Client: The target is the C-deglycosylation enzyme beta subunit from Microbacteriaceae.

Target sequence: MTRPELLLGPDAAVAGPGGLEVRIRQPWYRSLPLTSVLGVTVAIDGEDVPADAIRLRVNGRSRTFDELAEVWDEVWFIQDEGAVEIAGVERAAGDDVDVSVEIELRFPYIIIDGVGPLTRRTDARRTLSVQENRP

Starting minibinder: QRMSKIHKQMLKDFFEELSFQLRRLLGLSESEADRIAREAADEAYEKMKNASIEELDEEIDRLNEANYSTVDRYRQ

Consultant: The structures and binding effects here are all model predictions, so experiments might show something different.

Client: How does a binder mutant with Q21R and N67M compare with the start, our reference?

Consultant: It is a far poorer predicted binder. Q21 on helix 1 and N67 on helix 3 both lie against target I78 and Q79, with N67 hydrogen bonding to the latter. The mutant has no reliable bound pose, so neither substitution can be singled out.

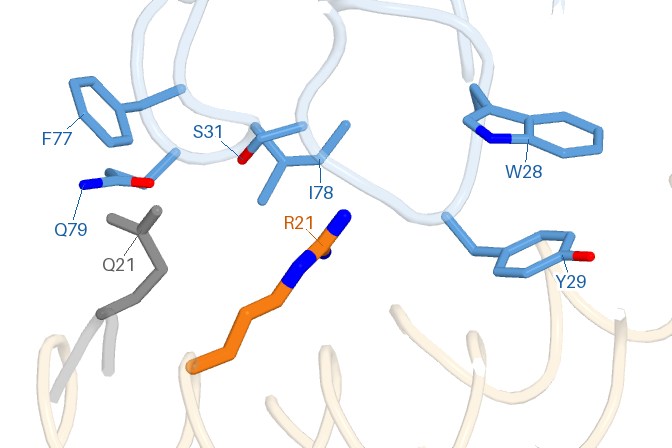
Q21R near target S31, I78 and Q79, with the old side chain gray, the new one orange and target residues blue. Throughout, dashed lines are the polar contacts of just the one model drawn; the text follows the consensus of the predictions, so the two can differ.

Client: What about E17V, F20H and D57E?

Consultant: That mutant comes out far behind in the prediction, with no dependable placement. E17 normally hydrogen bonds to the backbone and side chain of target S31, F20 rests on target F77, and D57 pairs with target R120. Valine's side chain cannot form hydrogen bonds, which may contribute.

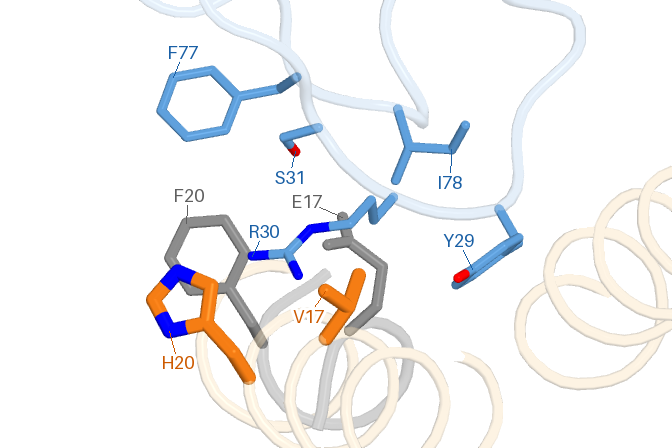
E17V and F20H beside target R30, S31, F77 and I78.

Client: And E17S with D57Q and Y68K?

Consultant: It underperforms badly in silico, and its pose is uncertain. Serine is probably too short to reach target S31, and glutamine lacks the charge that paired with target R120. Also gone is Y68, which lay against target R25, I78 and Q79 and hydrogen bonded to the I78 backbone.

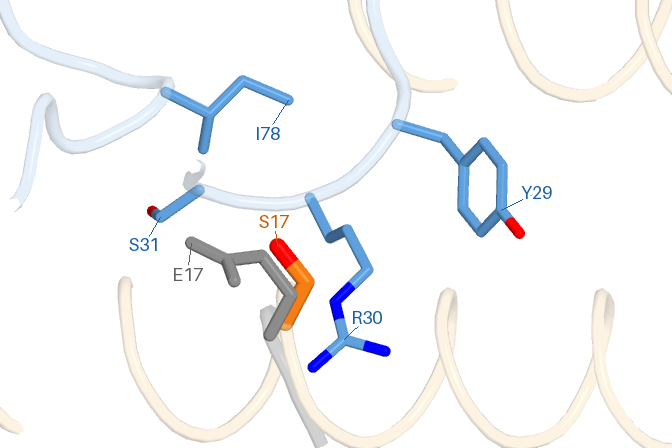
E17S, overlaid on the earlier design's pose, near target R30, S31 and I78.

Client: How do Q21K and I60V fare?

Consultant: They fall far behind in the prediction. Both keep their neighbours: target I78 and Q79 for K21, and target W28, Y29 and R120 for V60. However, binder R24 loses its salt bridge to target D80, and binder N64 its hydrogen bonds to the backbone of target Q26 and W28. The cost may therefore be indirect.

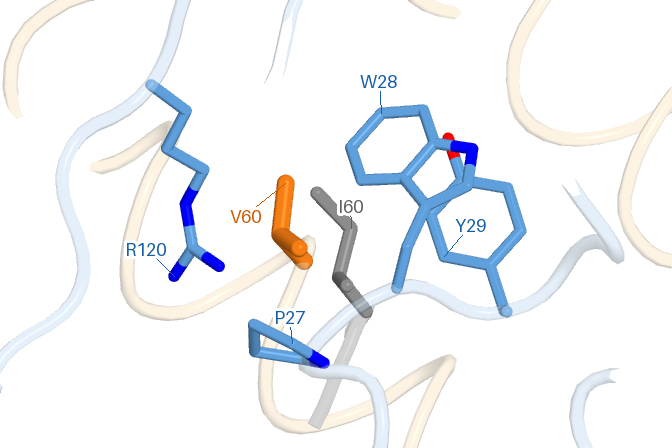
I60V among target P27, W28, Y29 and R120.

Client: What happens with D57A and E65D?

Consultant: The prediction is about level with the reference, which stays. A57 gives up the salt bridge to target R120, suggesting that this pairing is dispensable, perhaps because binder D61 also supplies one. The shorter D65 still pairs with target R3 but no longer rests on target L6.

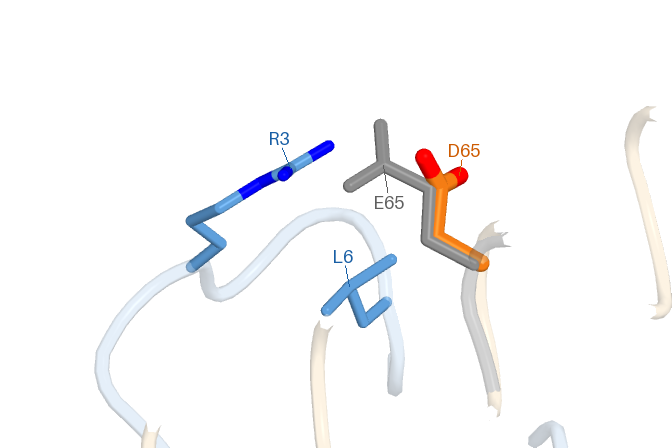
E65D beside target R3 and L6.

Client: Suppose E65D comes with R24H and L63M?

Consultant: That gives a poorer predicted binder. R24 lay against target F77 and paired with target D80, whereas the shorter, mostly neutral histidine finds no lasting partner. M63 retains the contact with target Y29, and D65 those with target R3 and L6, so losing the arginine is the likeliest cause.

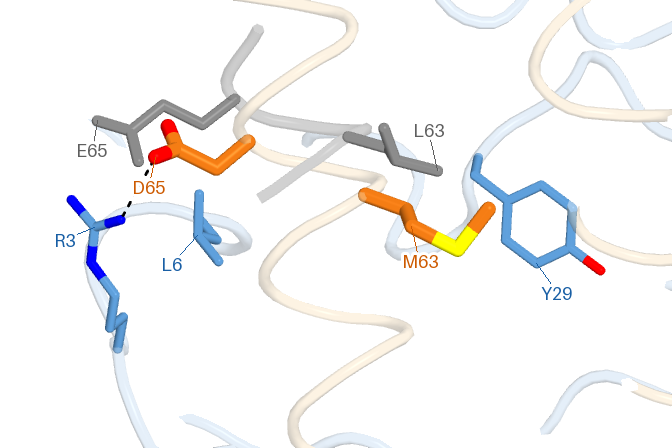
E65D and L63M with target R3, L6 and Y29.

Client: What do M10F and Y68S do?

Consultant: Together they underperform heavily in silico. In the reference, M10 touches target Y29 and Y68 covers target R25, I78 and Q79. Phenylalanine is stiffer than methionine and serine far smaller than tyrosine, but without a trustworthy pose the cause stays open.

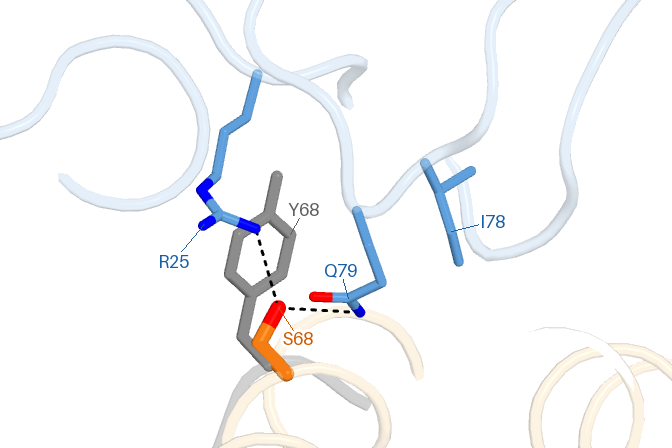
Y68S near target R25, I78 and Q79.

Client: How about E65A and S69E?

Consultant: This mutant comes out ahead in the prediction and becomes the reference. E65 paired with target R3 and leaned on target L6, while A65 only grazes them. Position 69, previously without a steady partner, now brushes target R3. These contacts don't explain the gain, though alanine and glutamate both suit a helix, and an acid remains near that arginine.

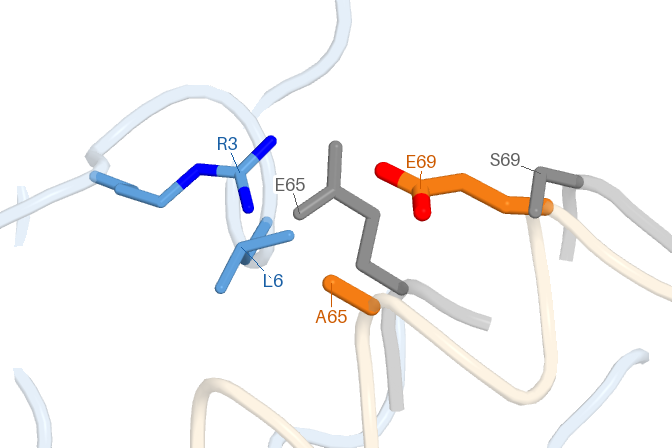
E65A and S69E beside target R3 and L6.

Client: With those carried forward, what do R24L and D57I give?

Consultant: A much poorer predicted binder. L24 loses hold of target F77 and D80, and binder F20 also comes away from that phenylalanine. I57 touches target R120 but cannot pair with its charge. Since an earlier mutant tolerated alanine at 57, position 24 looks the likelier problem.

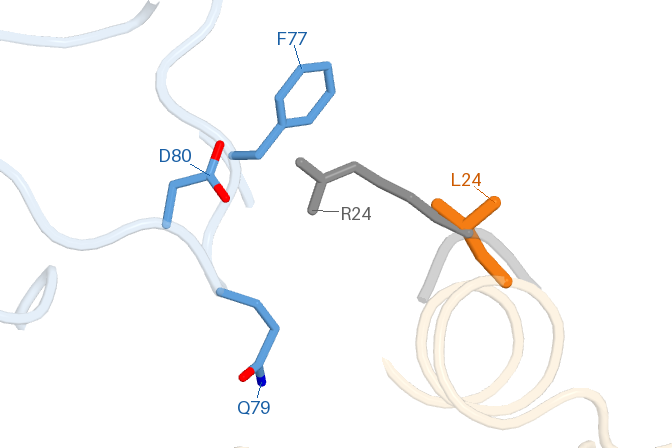
R24L near target F77, Q79 and D80.

Client: And the combination of E17S, I60L and Y68N?

Consultant: It lands far behind in the prediction and cannot be placed with confidence. It shortens the side chains that hydrogen bonded to target S31 and I78, and changes the branching against target W28 and Y29. Any of these could matter.

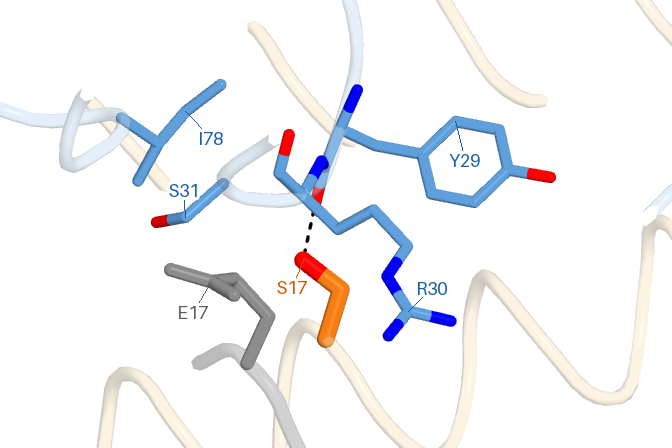
E17S beside target Y29, R30, S31 and I78.

Client: What if Y68N joins N67M and S31R, at the binder's own position 31?

Consultant: The result is roughly a tie in silico, so the reference stays. Binder position 31, on helix 2, has no steady target contact either way. M67 trades target I78 and Q79 for target Y29, while N68 gives up the tyrosine's contacts and hydrogen bonds to target Q79. The two may compensate for each other, and neither original residue appears essential.

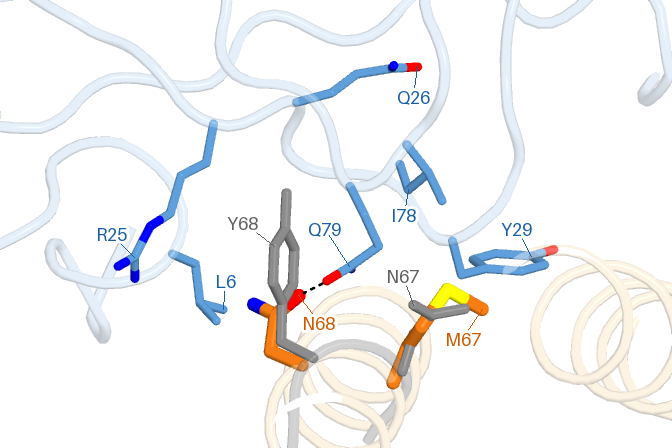
Y68N and N67M among target R25, Y29, I78 and Q79.

Client: Where do R2N, L25V and A41S leave things?

Consultant: They make a better predicted binder, and all three pass into the new reference. V25 rests on target Q79 as leucine did, and binder positions 2 and 41 have no stable target contact before or after. The contacts offer no explanation, and no single substitution can take the credit.

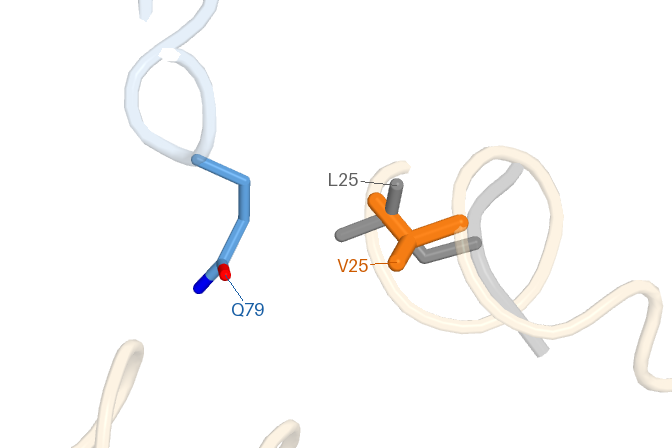
L25V next to target Q79.

Client: What is the effect of E17F, D61P and L63V?

Consultant: The mutant strongly underperforms in silico, with no convincing pose. Phenylalanine cannot reproduce the hydrogen bonds to target S31, and valine has less reach toward target Y29. Proline removes an acid that met target L6 and R120, and may also distort helix 3.

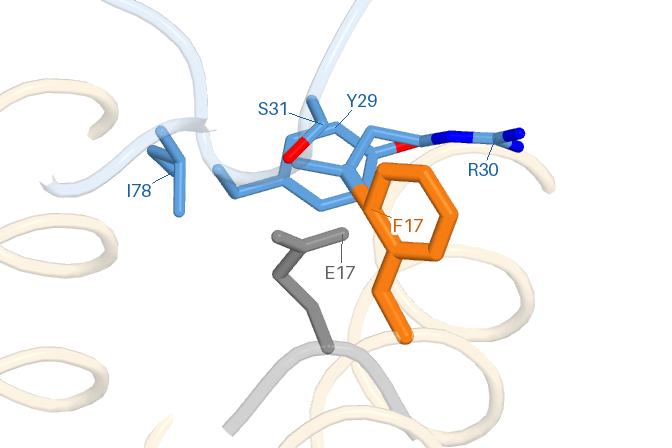
E17F near target Y29, R30, S31 and I78.

Client: And M10F paired with I60S?

Consultant: That pair comes out behind in the prediction. F10 still lies on target Y29, but S60 keeps only target W28, losing target Y29 and R120. A small polar side chain probably fills this space less well than isoleucine, and a new hydrogen bond from binder D13 to target Y29 seems insufficient to compensate.

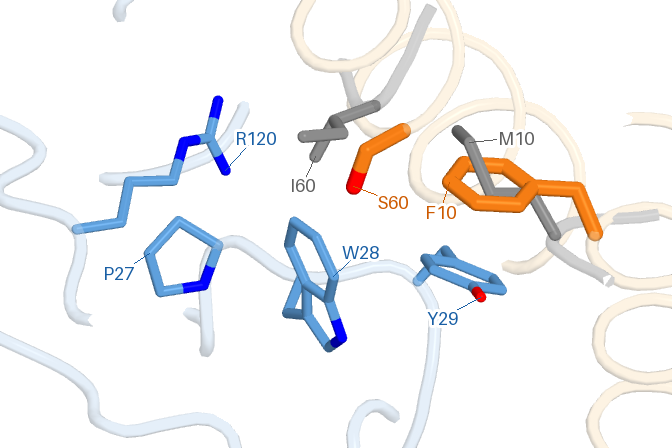
I60S and M10F with target W28, Y29 and R120.

Client: How do the aromatic substitutions R24F, V25Y and L63W compare?

Consultant: They yield a far poorer predicted binder. Y25 stays on target Q79 and adds a hydrogen bond to target D80, and W63 stays on target Y29. Yet F24 holds neither target F77 nor D80, and binder N67 loses a hydrogen bond to target Q79. The tyrosine's new bond apparently cannot offset those losses.

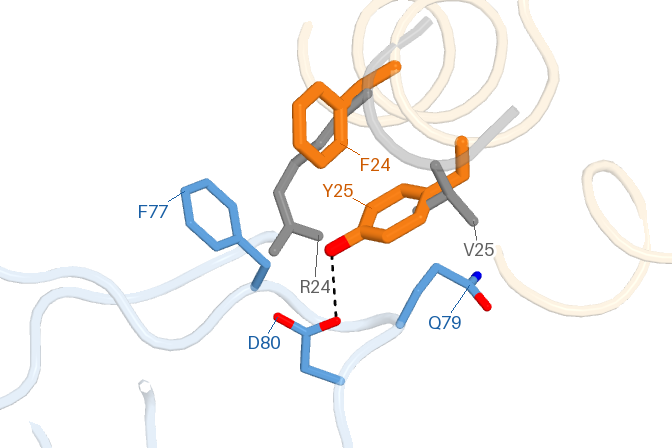
V25Y and R24F beside target F77, Q79 and D80.

Client: What about Q21Y, R24V and N64W?

Consultant: The prediction puts this mutant far behind, without a reliable pose. In the current reference, Q21 hydrogen bonds to target S31, R24 pairs with target D80, and N64 bonds to the backbone of target Q26 and W28. Valine removes the charge, and large rings may fit poorly where the amides sat.

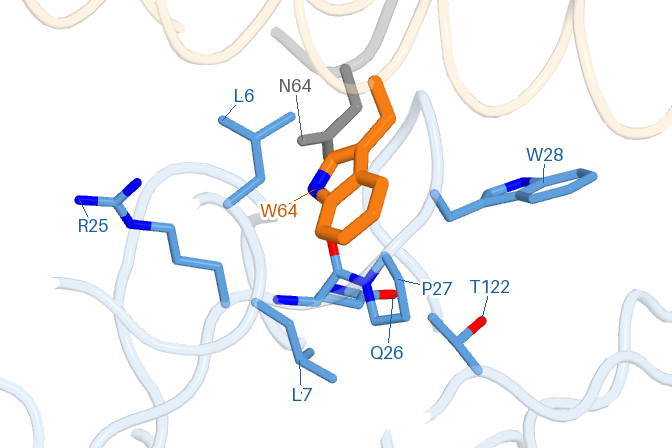
N64W among target L6, Q26, P27 and W28.

Client: How does a mutant with D13Q, E17Q and R24L do?

Consultant: It underperforms by a wide margin in silico. Q13 exchanges the salt bridge to target R30 for hydrogen bonds to target Y29 and the Y109 backbone. Q17 holds the backbone of target S31 but loses its side chain, and L24 touches target F77 without pairing with D80. All three remain in contact, which suggests that their charges matter, individually or together.

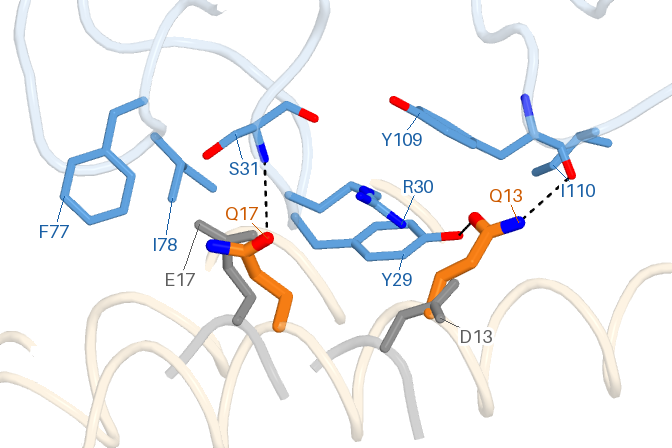
E17Q and D13Q near target Y29, R30, S31 and Y109.

Client: What comes of D61V and N67Q?

Consultant: Predicted binding is essentially unchanged, and the reference stays. V61 loses the salt bridge to target R120 and only skims target L6. Q67 keeps target I78 and its own backbone's bond to target Q79, but swaps its side-chain bond for one to the backbone of target Y29. Gains and losses may cancel.

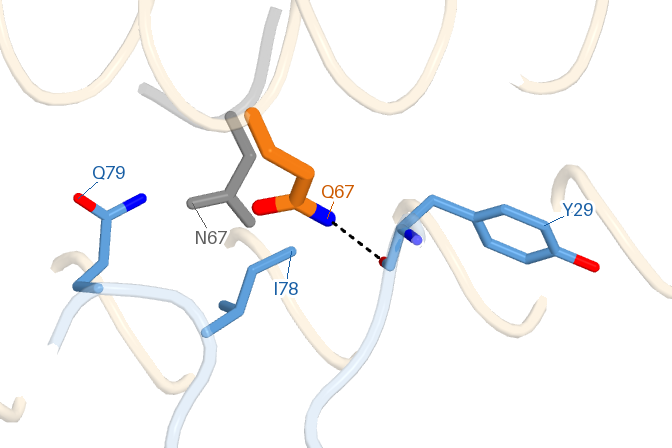
N67Q beside target Y29, I78 and Q79.

Client: And Q21H, R24H and N64Y?

Consultant: This is a much poorer predicted binder. Y64 spreads over target M1, L6, Q26, P27 and W28 and gains a bond to the L6 backbone, but loses the one to W28. H21 no longer bonds to target S31, and H24 lets go of target F77 and D80. Broader contact seems not to make up for these specific interactions.

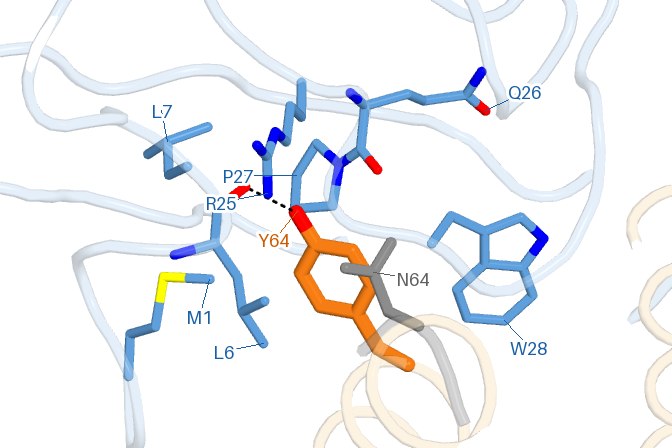
N64Y among target M1, L6, Q26, P27 and W28.

Client: Which design is best overall?

Consultant: The one carrying R2N, L25V, A41S, E65A and S69E. It is a far better predicted binder than the start, with a confidently modelled interface in which E69 forms a salt bridge with target R3.

Its sequence: QNMSKIHKQMLKDFFEELSFQLRRVLGLSESEADRIAREASDEAYEKMKNASIEELDEEIDRLNAANYETVDRYRQ

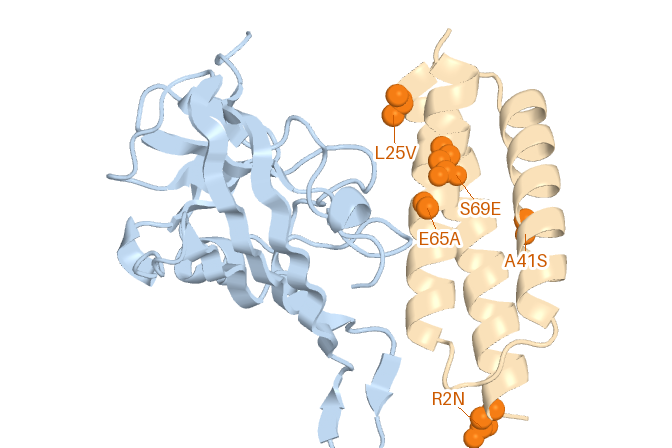
The final complex, with the target pale blue, the binder pale orange and side chains that differ from the start as orange spheres.

Client: So what does this target want from a binder?

Consultant: The predictions favor helices 1 and 3 laid across the target's loops. On helix 1, they favor an acid at 13 for target R30, glutamate at 17 and glutamine at 21 for target S31, and arginine at 24 for target F77 and D80. Hydrophobic M10, F20 and V25 cover target Y29, F77 and Q79 respectively.

On helix 3, they favor isoleucine at 60 against target W28 and Y29, leucine at 63 on that same tyrosine, and a compact asparagine at 64 to bond with the target's backbone. Alanine at 65 with glutamate at 69 is favored near target R3. Binder positions 57, 61, 67 and 68 accept some changes, depending on their company.

Because the substitutions come in groups, these individual preferences are inferences. Still, every mutant altering binder position 17, 21, 24, 60 or 64 falls behind, so the predictions argue against neutralizing helix 1's interface charges, replacing Q21, shrinking I60 or putting a large ring at 64.